Designing a minibinder against an acylphosphatase from Eubacteriales

Target sequence: MIRKHLYVMGRVQGVGFRFFAQRQAAAFHLSGYVQNLDNGMVELEIQGEPEDIEKFLLAVSRGTTWIQPERIWQEDMPVTPESGFYRKG

Starting binder: QYSSSIKNPKLGVSLKLYVEDGKLKAKVLYIAKNGELRPLTEELPAEPSYDLEAIDVEKVGNSYRFRIKIGGKEKTLSISKKALENAPIQ

Structure prediction before any mutation:
């Protein structure tokens, strides 16, 4: 089990990204959160098994017709006791 | 000034990490299949550091994934091929 802090940049706000992220997190058994930032980025923390996190990252980088991610920043962070995946803001 | 670079000629990309105006920045150069050079510069969401290292790059799906170190801590920057192809021509 690992936890990652993410910033996603591109056409990612106002296009259903947070709902998409919730669906992917549920599908891949990830906990954490997703939040729009005032600078146009989307911030996430995702926690789960390394292979499930990789599936999530691939799904996010692919996006949808409306969601067009261009850049993803990721860094490791400590795991925390947490279940569920929440929208903030 | 603090900087570090990595090149991958097989993938046709390079990355330079550097500090400018107190901000950590990355300049990515991409050579499109038609030979055009496509630069992309962006500010990274991390504190500047004296200890910068561009480690490697690999292609993952439709993106280029750069491994880097900042102050001894490993980070990853992924940039979609589409974003690089849409960057301004030099």
């Amino acid at each position: 089990m690992i936890r990652k802090h993410l910033y996603v940049m591109g056409r990612v706000q106002g296009v259903g990204f947070r709902f998409f992220a919730q669906r992917q997190a549920a599908a891949f058994h990830l906990s954490g959160y997703v939040q729009n930032l005032d600078n146009g980025m989307v911030e996430l923390e995702i926690q789960g098994e390394p292979e499930d996190i990789e599936k999530f990252l691939l799904a996010v980088s692919r996006g949808t017709t409306w969601i067009q991610p261009e850049r993803i920043w990721q860094e490791d962070m400590p795991v925390t006791p947490e279940s569920g995946f929440y929208r903030k803001g | 000034q603090y900087s570090s670079s990595i090149k991958n000629p097989k993938l046709g990309v390079s990355l330079k990490l550097y500090v400018e105006d107190g901000k950590l920045k990355a300049k990515v150069l991409y050579i499109a299949k038609n030979g055009e050079l496509r630069p992309l510069t962006e500010e990274l969401p991390a504190e500047p550091s004296y200890d910068l290292e561009a480690i490697d790059v690999e292609k993952v799906g439709n993106s280029y994934r750069f491994r880097i170190k900042i102050g001894g801590k490993e980070k990853t920057l992924s940039i979609s091929k589409k974003a690089l192809e849409n960057a301004p021509i030099q």

All structures and outcomes here are computed predictions, and none has been checked by experiment.

Round 1. Does the binder hold the target more tightly with Leu40→Asp + Ile70→Leu + Lys75→Met? Seemingly not; its predicted grip loosens greatly, and no reliable pose emerges. In the starting design, these three strand residues all touch the target: Leu40 rests on its Arg71, and Ile70 and Lys75 on its Trp73. Lys75 also forms a salt bridge with target Glu75, which uncharged methionine cannot do, though the other mutations may share the blame.

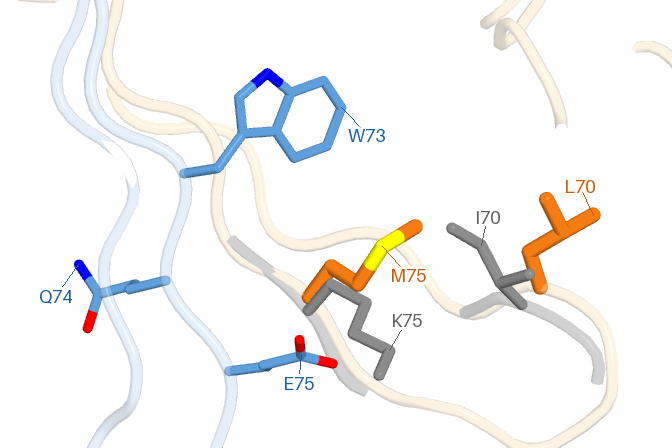
Lys75→Met and Ile70→Leu beside target Trp73, Gln74 and Glu75, with old side chains gray, new ones orange and target residues blue. In every panel, a dashed line is a polar contact in that particular model; the text follows the consensus of the predictions, so the two can differ.

Round 2. Does Glu42→Ala + Pro45→Val + Ala46→Met damage binding? It does; predicted binding suffers badly, with no dependable placement on the target. Alanine gives up strand residue Glu42's salt bridge to target Arg71. The other mutations reshape a loop in which both residues lie against target Trp73, so crowding may also contribute.

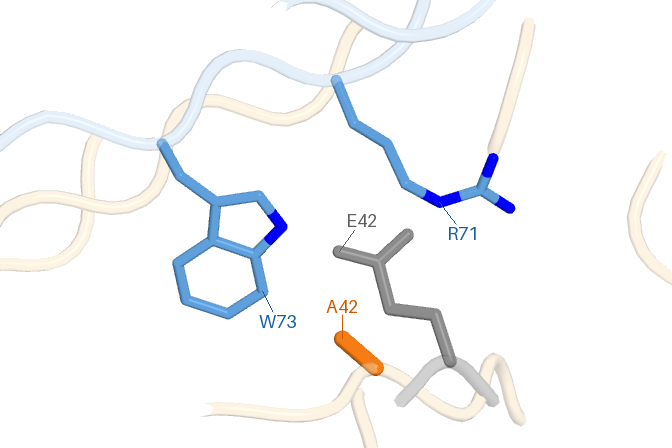
Glu42→Ala near target Arg71 and Trp73.

Round 3. What happens to binding with Arg65→Gln? Predicted binding decreases. Arg65 reaches from a binder strand to form a salt bridge with Glu54 on a target helix. Shorter, neutral glutamine only grazes target Gln74, suggesting that the charge pair matters.

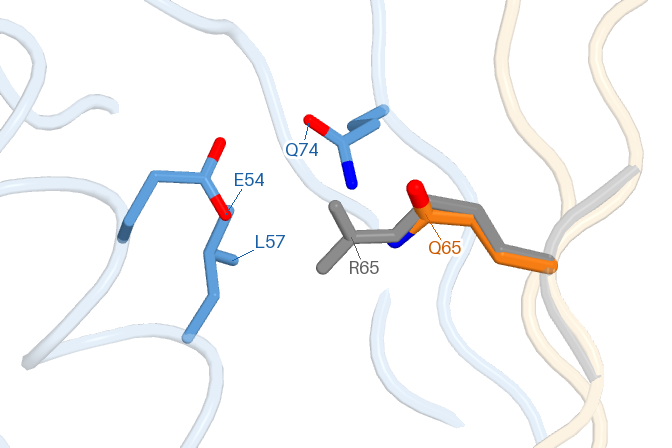
Arg65→Gln with target Glu54, Leu57 and Gln74.

Round 4. Does the Glu42→Ser + Lys75→Arg + Ser78→Ala variant hold on more tightly? Seemingly yes; predicted binding improves, making it the current lead. Ser42 trades the salt bridge to target Arg71 for a hydrogen bond, so that charge pair appears dispensable. Arg75 keeps lysine's packing on target Trp73 and its salt bridge to target Glu75, while Ala78 keeps the backbone hydrogen bond to target Ile72. No single mutation can be credited.

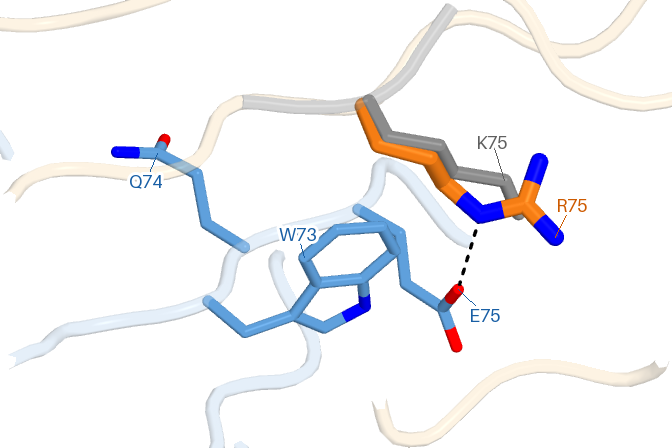
Lys75→Arg alongside target Trp73, Gln74 and Glu75.

Round 5. Does Thr76→Val + Ala78→Lys harm binding? It does; computed binding falls far below the current lead's. Both residues sit in the binder strand that pairs with the target, and their backbone hydrogen bonds to target Gln74 and Ile72 survive. Lys78 even adds a hydrogen bond to target Ser61. The contacts don't explain the loss, though placing a charge near nonpolar Ile72 could be costly.

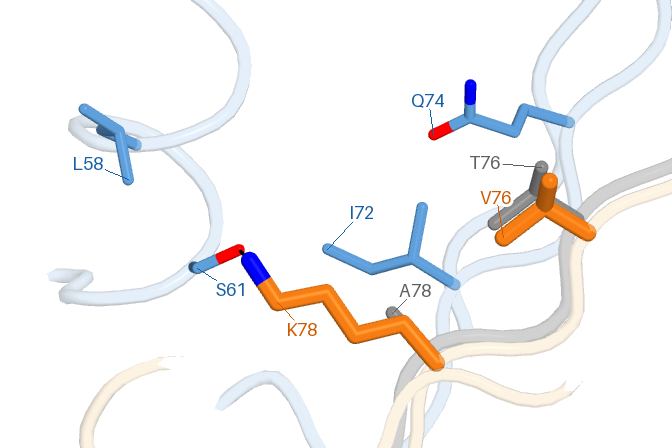
Ala78→Lys and Thr76→Val with target Leu58, Ser61, Ile72 and Gln74.

Round 6. How does binding respond to Leu44→Gly + Arg65→Ala + Leu77→His? It drops sharply in the prediction, leaving the pose uncertain. Loop residue Leu44 and strand residue Leu77 both press on target Trp73; glycine has no side chain to offer, and histidine is more polar. Alanine also forfeits the salt bridge to target Glu54, so there are three plausible causes.

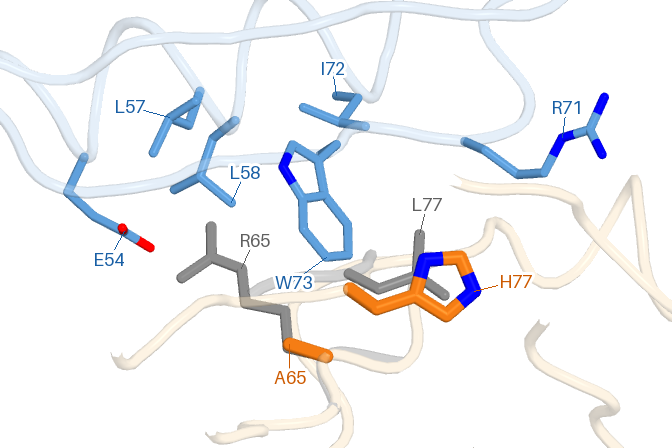
Leu77→His and Arg65→Ala, laid onto the earlier design's pose, near target Glu54, Leu57, Leu58, Arg71, Ile72 and Trp73.

Round 7. Does Ala78→Met give a tighter hold? Seemingly yes; the modelled grip strengthens, and this becomes the current lead. Position 78 keeps its backbone hydrogen bond to target Ile72, and binder Val60 now packs against target Leu58. Flexible, nonpolar methionine may help the surfaces settle together, although it gains no clear contact of its own.

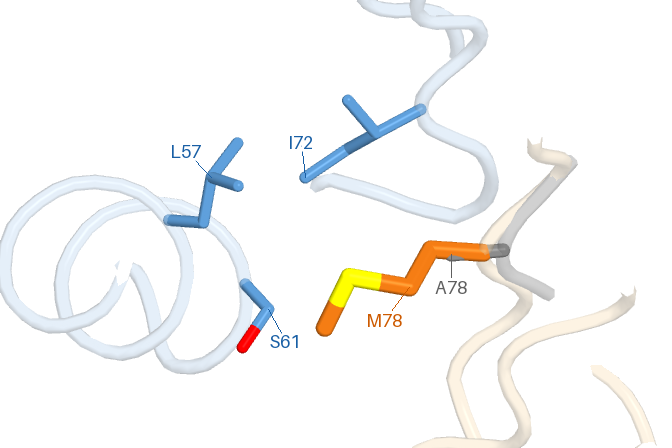
Ala78→Met near target Leu57, Ser61 and Ile72.

Round 8. Is Pro45→Val + Gly61→Thr damaging? It is; predicted binding suffers. Val45 keeps proline's contacts with target Tyr7 and Trp73 and adds a backbone hydrogen bond to the latter. Thr61, like glycine, only brushes target Leu58. The contacts offer no explanation, but these loops may depend on proline's rigidity or glycine's freedom to bend.

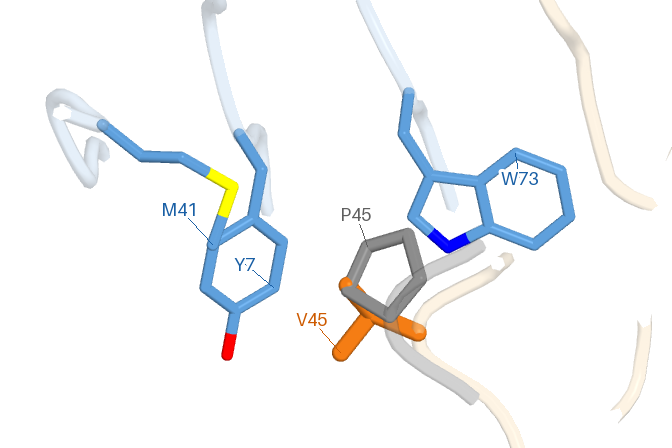
Pro45→Val with target Tyr7, Met41 and Trp73.

Round 9. What happens with Leu40→Glu + Ser80→Arg? Predicted binding decreases steeply. Position 40 loses its faint contact with target Arg71. Arg80 keeps serine's backbone bond to target Glu70 and adds hydrogen bonds to target Gln68 and the backbone of Ser61, Arg62 and Pro69. But the binder shifts: its Lys10 meets target Tyr7, while its Ser42, Leu44 and Pro45 lose contacts with target Arg71, Trp73 and Tyr7, respectively. The new bonds apparently fail to make up for those losses.

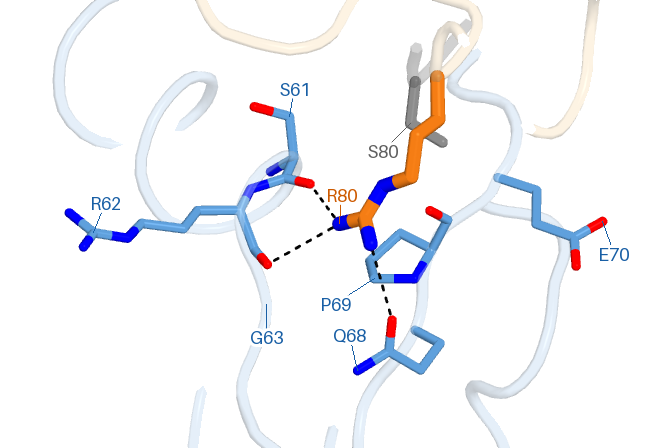
Ser80→Arg among target Ser61, Arg62, Gly63, Gln68, Pro69 and Glu70.

Round 10. Does the Pro45→Phe + Ile70→Met variant grip more firmly? Seemingly not; its computed grip loosens. Phe45 still touches target Tyr7, reaches target Met41 and makes a backbone hydrogen bond to target Trp73. Yet neither new side chain packs on Trp73 as the old ones do, and leaving that ring less covered is a likely cost.

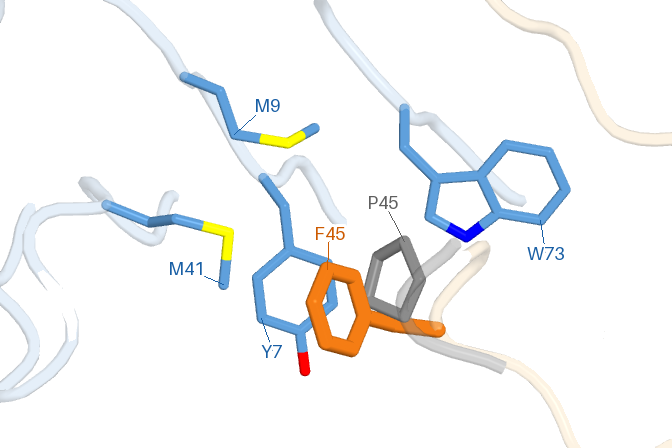
Pro45→Phe beside target Tyr7, Met9, Met41 and Trp73.

Round 11. Does Thr41→Ile + Met78→Tyr hurt binding? It does; predicted binding suffers greatly. Strand position 41 barely reaches target Arg71 in either form, while Tyr78 keeps the backbone bond to target Ile72 and also packs against it. The contacts leave the drop unexplained, though a rigid ring may fit less easily than methionine.

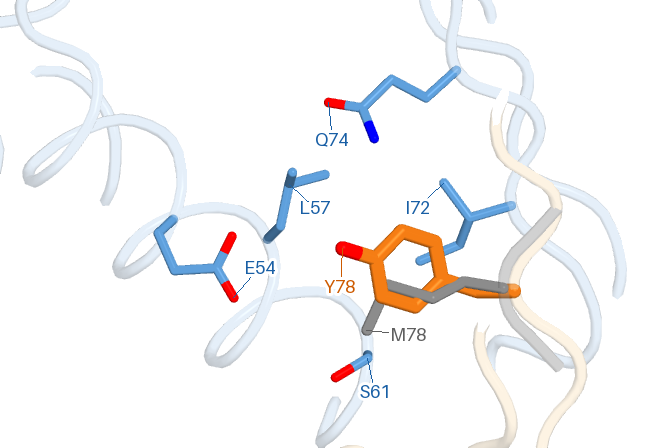
Met78→Tyr with target Glu54, Leu57, Ser61, Ile72 and Gln74.

Round 12. What does Arg65→Lys do to binding? Modelled binding decreases. Lysine keeps the positive charge, yet loses the salt bridge to target Glu54 and finds no other lasting partner. Taken with round 3, this suggests that the site needs arginine's longer reach and broad hydrogen-bonding tip.

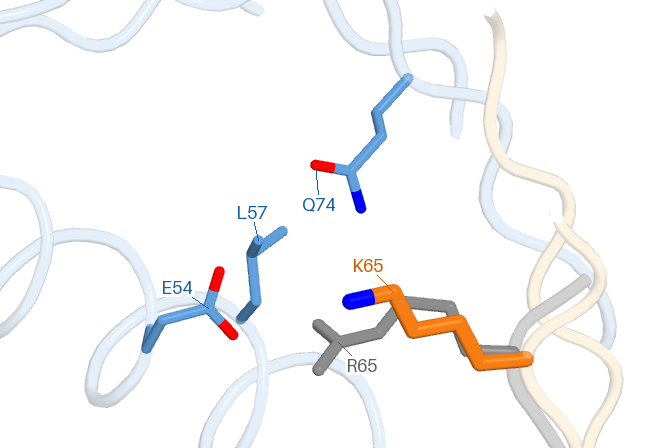
Arg65→Lys near target Glu54, Leu57 and Gln74.

Round 13. Does Leu40→Gln + Gly61→Trp tighten the hold? Seemingly not; the predicted grip stays similar, and the current lead is kept. Gln40, like leucine, just skims target Arg71. Trp61 packs on target Arg62, but binder Val60 loses target Leu58, so gain and loss may cancel. Glycine is apparently not essential in this loop.

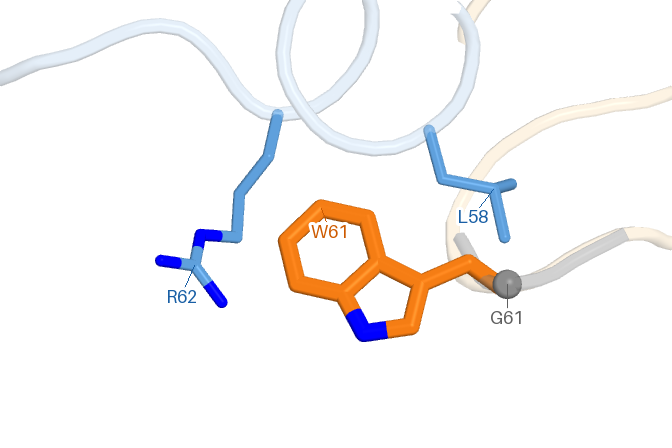
Gly61→Trp with target Leu58 and Arg62.

Round 14. Does Ile79→Phe impair binding? It does; computed binding weakens. Both side chains pack on target Arg71 from the pairing strand, and binder Ser80 even gains packing on target Glu70. With no contact lost, the cause is unclear; branched isoleucine may simply fit the strand better than a larger ring.

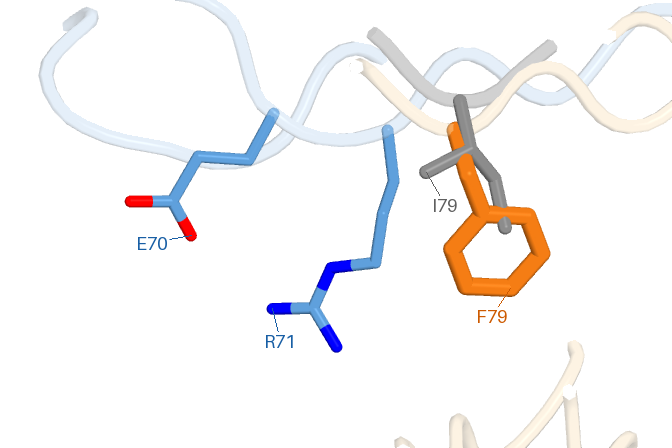
Ile79→Phe beside target Glu70 and Arg71.

Round 15. What follows from Ile68→Ala + Ser80→Pro? Predicted binding plunges, and no trustworthy pose remains. Alanine trims a strand side chain that packs on target Trp73. Proline lacks a backbone NH and suits strands poorly, so it probably disrupts position 80's pairing with target Glu70. Either could be responsible.

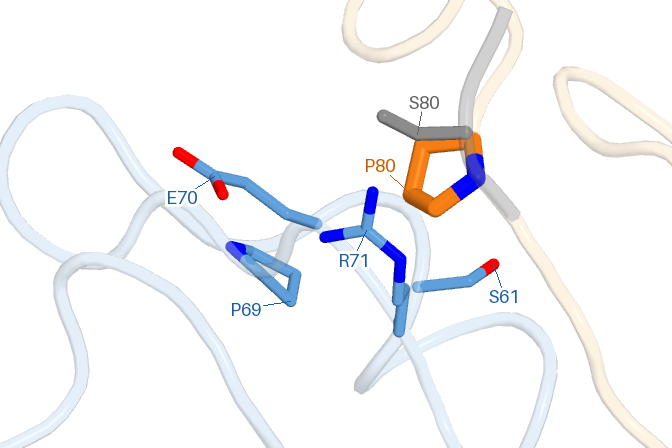
Ser80→Pro near target Ser61, Pro69, Glu70 and Arg71.

Round 16. Does the Ser42→Ile + Ala54→Val + Met78→Lys variant bind more tightly? Seemingly not; its modelled grip is far looser. Ile42 replaces the hydrogen bond to target Arg71 with packing, and strand position 54 has no steady target contact either way. Lys78 again hydrogen-bonds to target Ser61, while binder Val60 loses target Leu58. As in round 5, lysine here accompanies a large loss, but it is not tested alone.

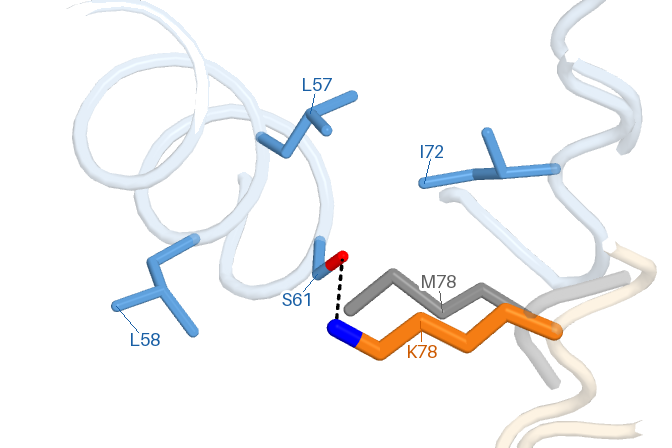
Met78→Lys with target Leu57, Leu58, Ser61 and Ile72.

Round 17. Does Arg75→Asn damage binding? It does; predicted binding suffers severely, and the pose becomes unreliable. Arginine lies against target Trp73 and forms a salt bridge with target Glu75. Short, neutral asparagine is poorly equipped for either job. Since lysine does both, length and positive charge seem to be what counts.

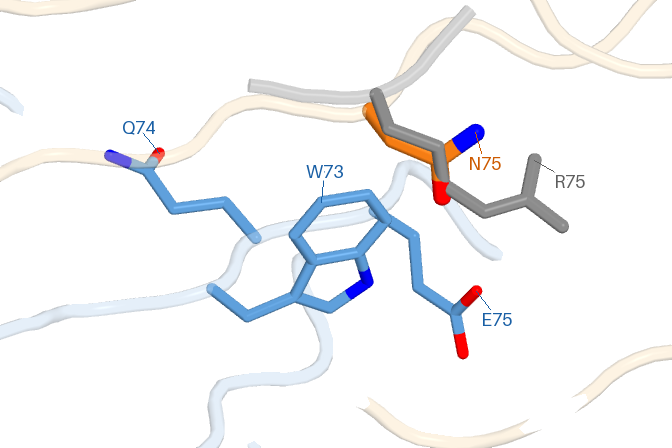
Arg75→Asn alongside target Trp73, Gln74 and Glu75.

Round 18. What happens to binding with Leu15→Met + Ala32→Asp? Predicted binding increases, and the variant becomes the current lead. Neither strand position makes steady contact with the target before or after, so the contacts cannot account for the gain. An indirect effect on the binder's fold is possible.

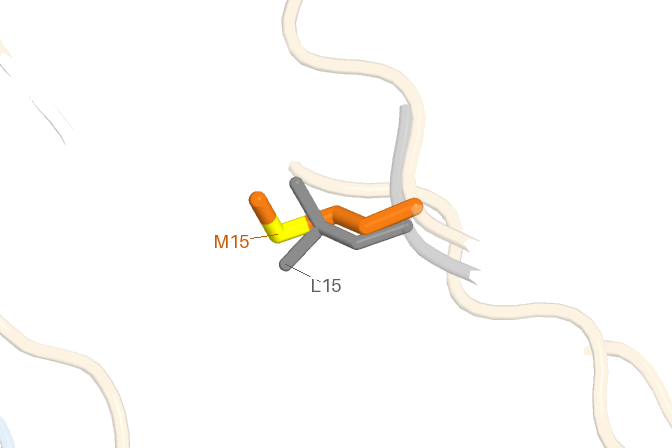
Leu15→Met, with no target residue close enough to be drawn.

Round 19. Does Pro45→Lys + Leu77→Phe + Met78→Arg strengthen the hold? Seemingly not; the predicted grip loosens drastically, with no credible pose. The mutations replace two residues that pack on target Trp73, Pro45 and Leu77, and again put a positive charge at position 78. Their separate effects cannot be told apart.

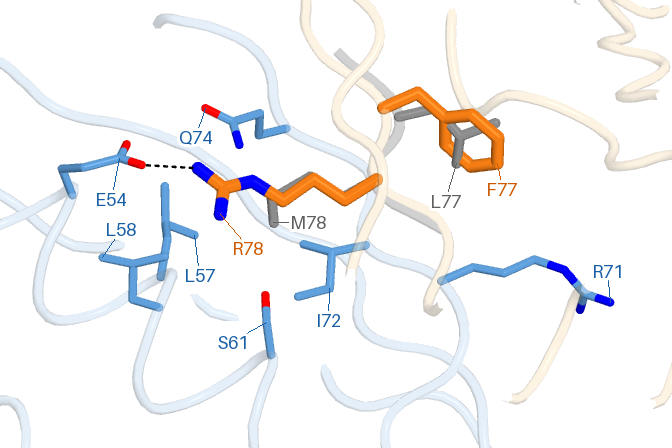
Met78→Arg and Leu77→Phe near target Glu54, Leu57, Leu58, Ser61, Arg71, Ile72 and Gln74.

The best design overall comes from round 18 and is predicted to bind far better than the start. It carries Leu15→Met + Ala32→Asp + Glu42→Ser + Lys75→Arg + Ser78→Met.

Final binder: QYSSSIKNPKLGVSMKLYVEDGKLKAKVLYIDKNGELRPLTSELPAEPSYDLEAIDVEKVGNSYRFRIKIGGKERTLMISKKALENAPIQ

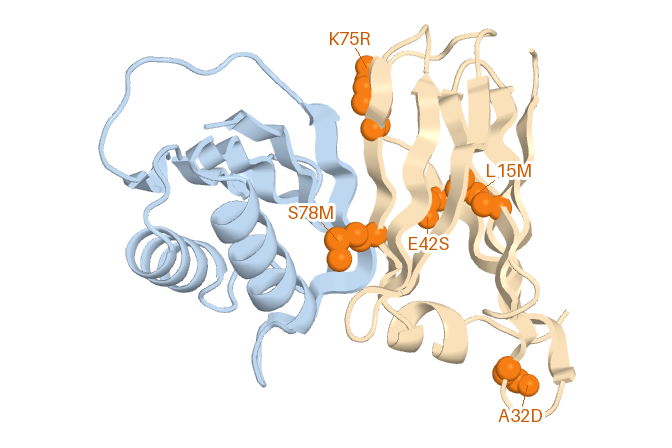
The final complex, with the target pale blue, the binder pale orange and side chains that differ from the start as orange spheres.

The predictions favor a binder that pairs with the target's strand, through backbone hydrogen bonds from binder Thr76, Met78 and Ser80 to target Gln74, Ile72 and Glu70. They also favor a nonpolar cradle around target Trp73, built from binder Leu44, Pro45, Ala46, Ile68, Ile70 and Leu77, with Pro45 also covering target Tyr7.

Long, positive side chains are preferred opposite two target glutamates: arginine at binder position 65 for Glu54, and arginine or lysine at 75 for Glu75. Target Arg71 is well served by binder Ile79 and a polar residue such as Ser42. Methionine is the best residue tried at binder position 78, and comes with packing between binder Val60 and target Leu58.

The predictions argue against shortening or neutralizing the two arginines, and against phenylalanine at 79. Less certainly, because these mutations come in combinations, they discourage disturbing the cradle, placing lysine, arginine or tyrosine at 78, and placing proline or arginine at 80. Extra hydrogen bonds alone do not ensure better predicted binding.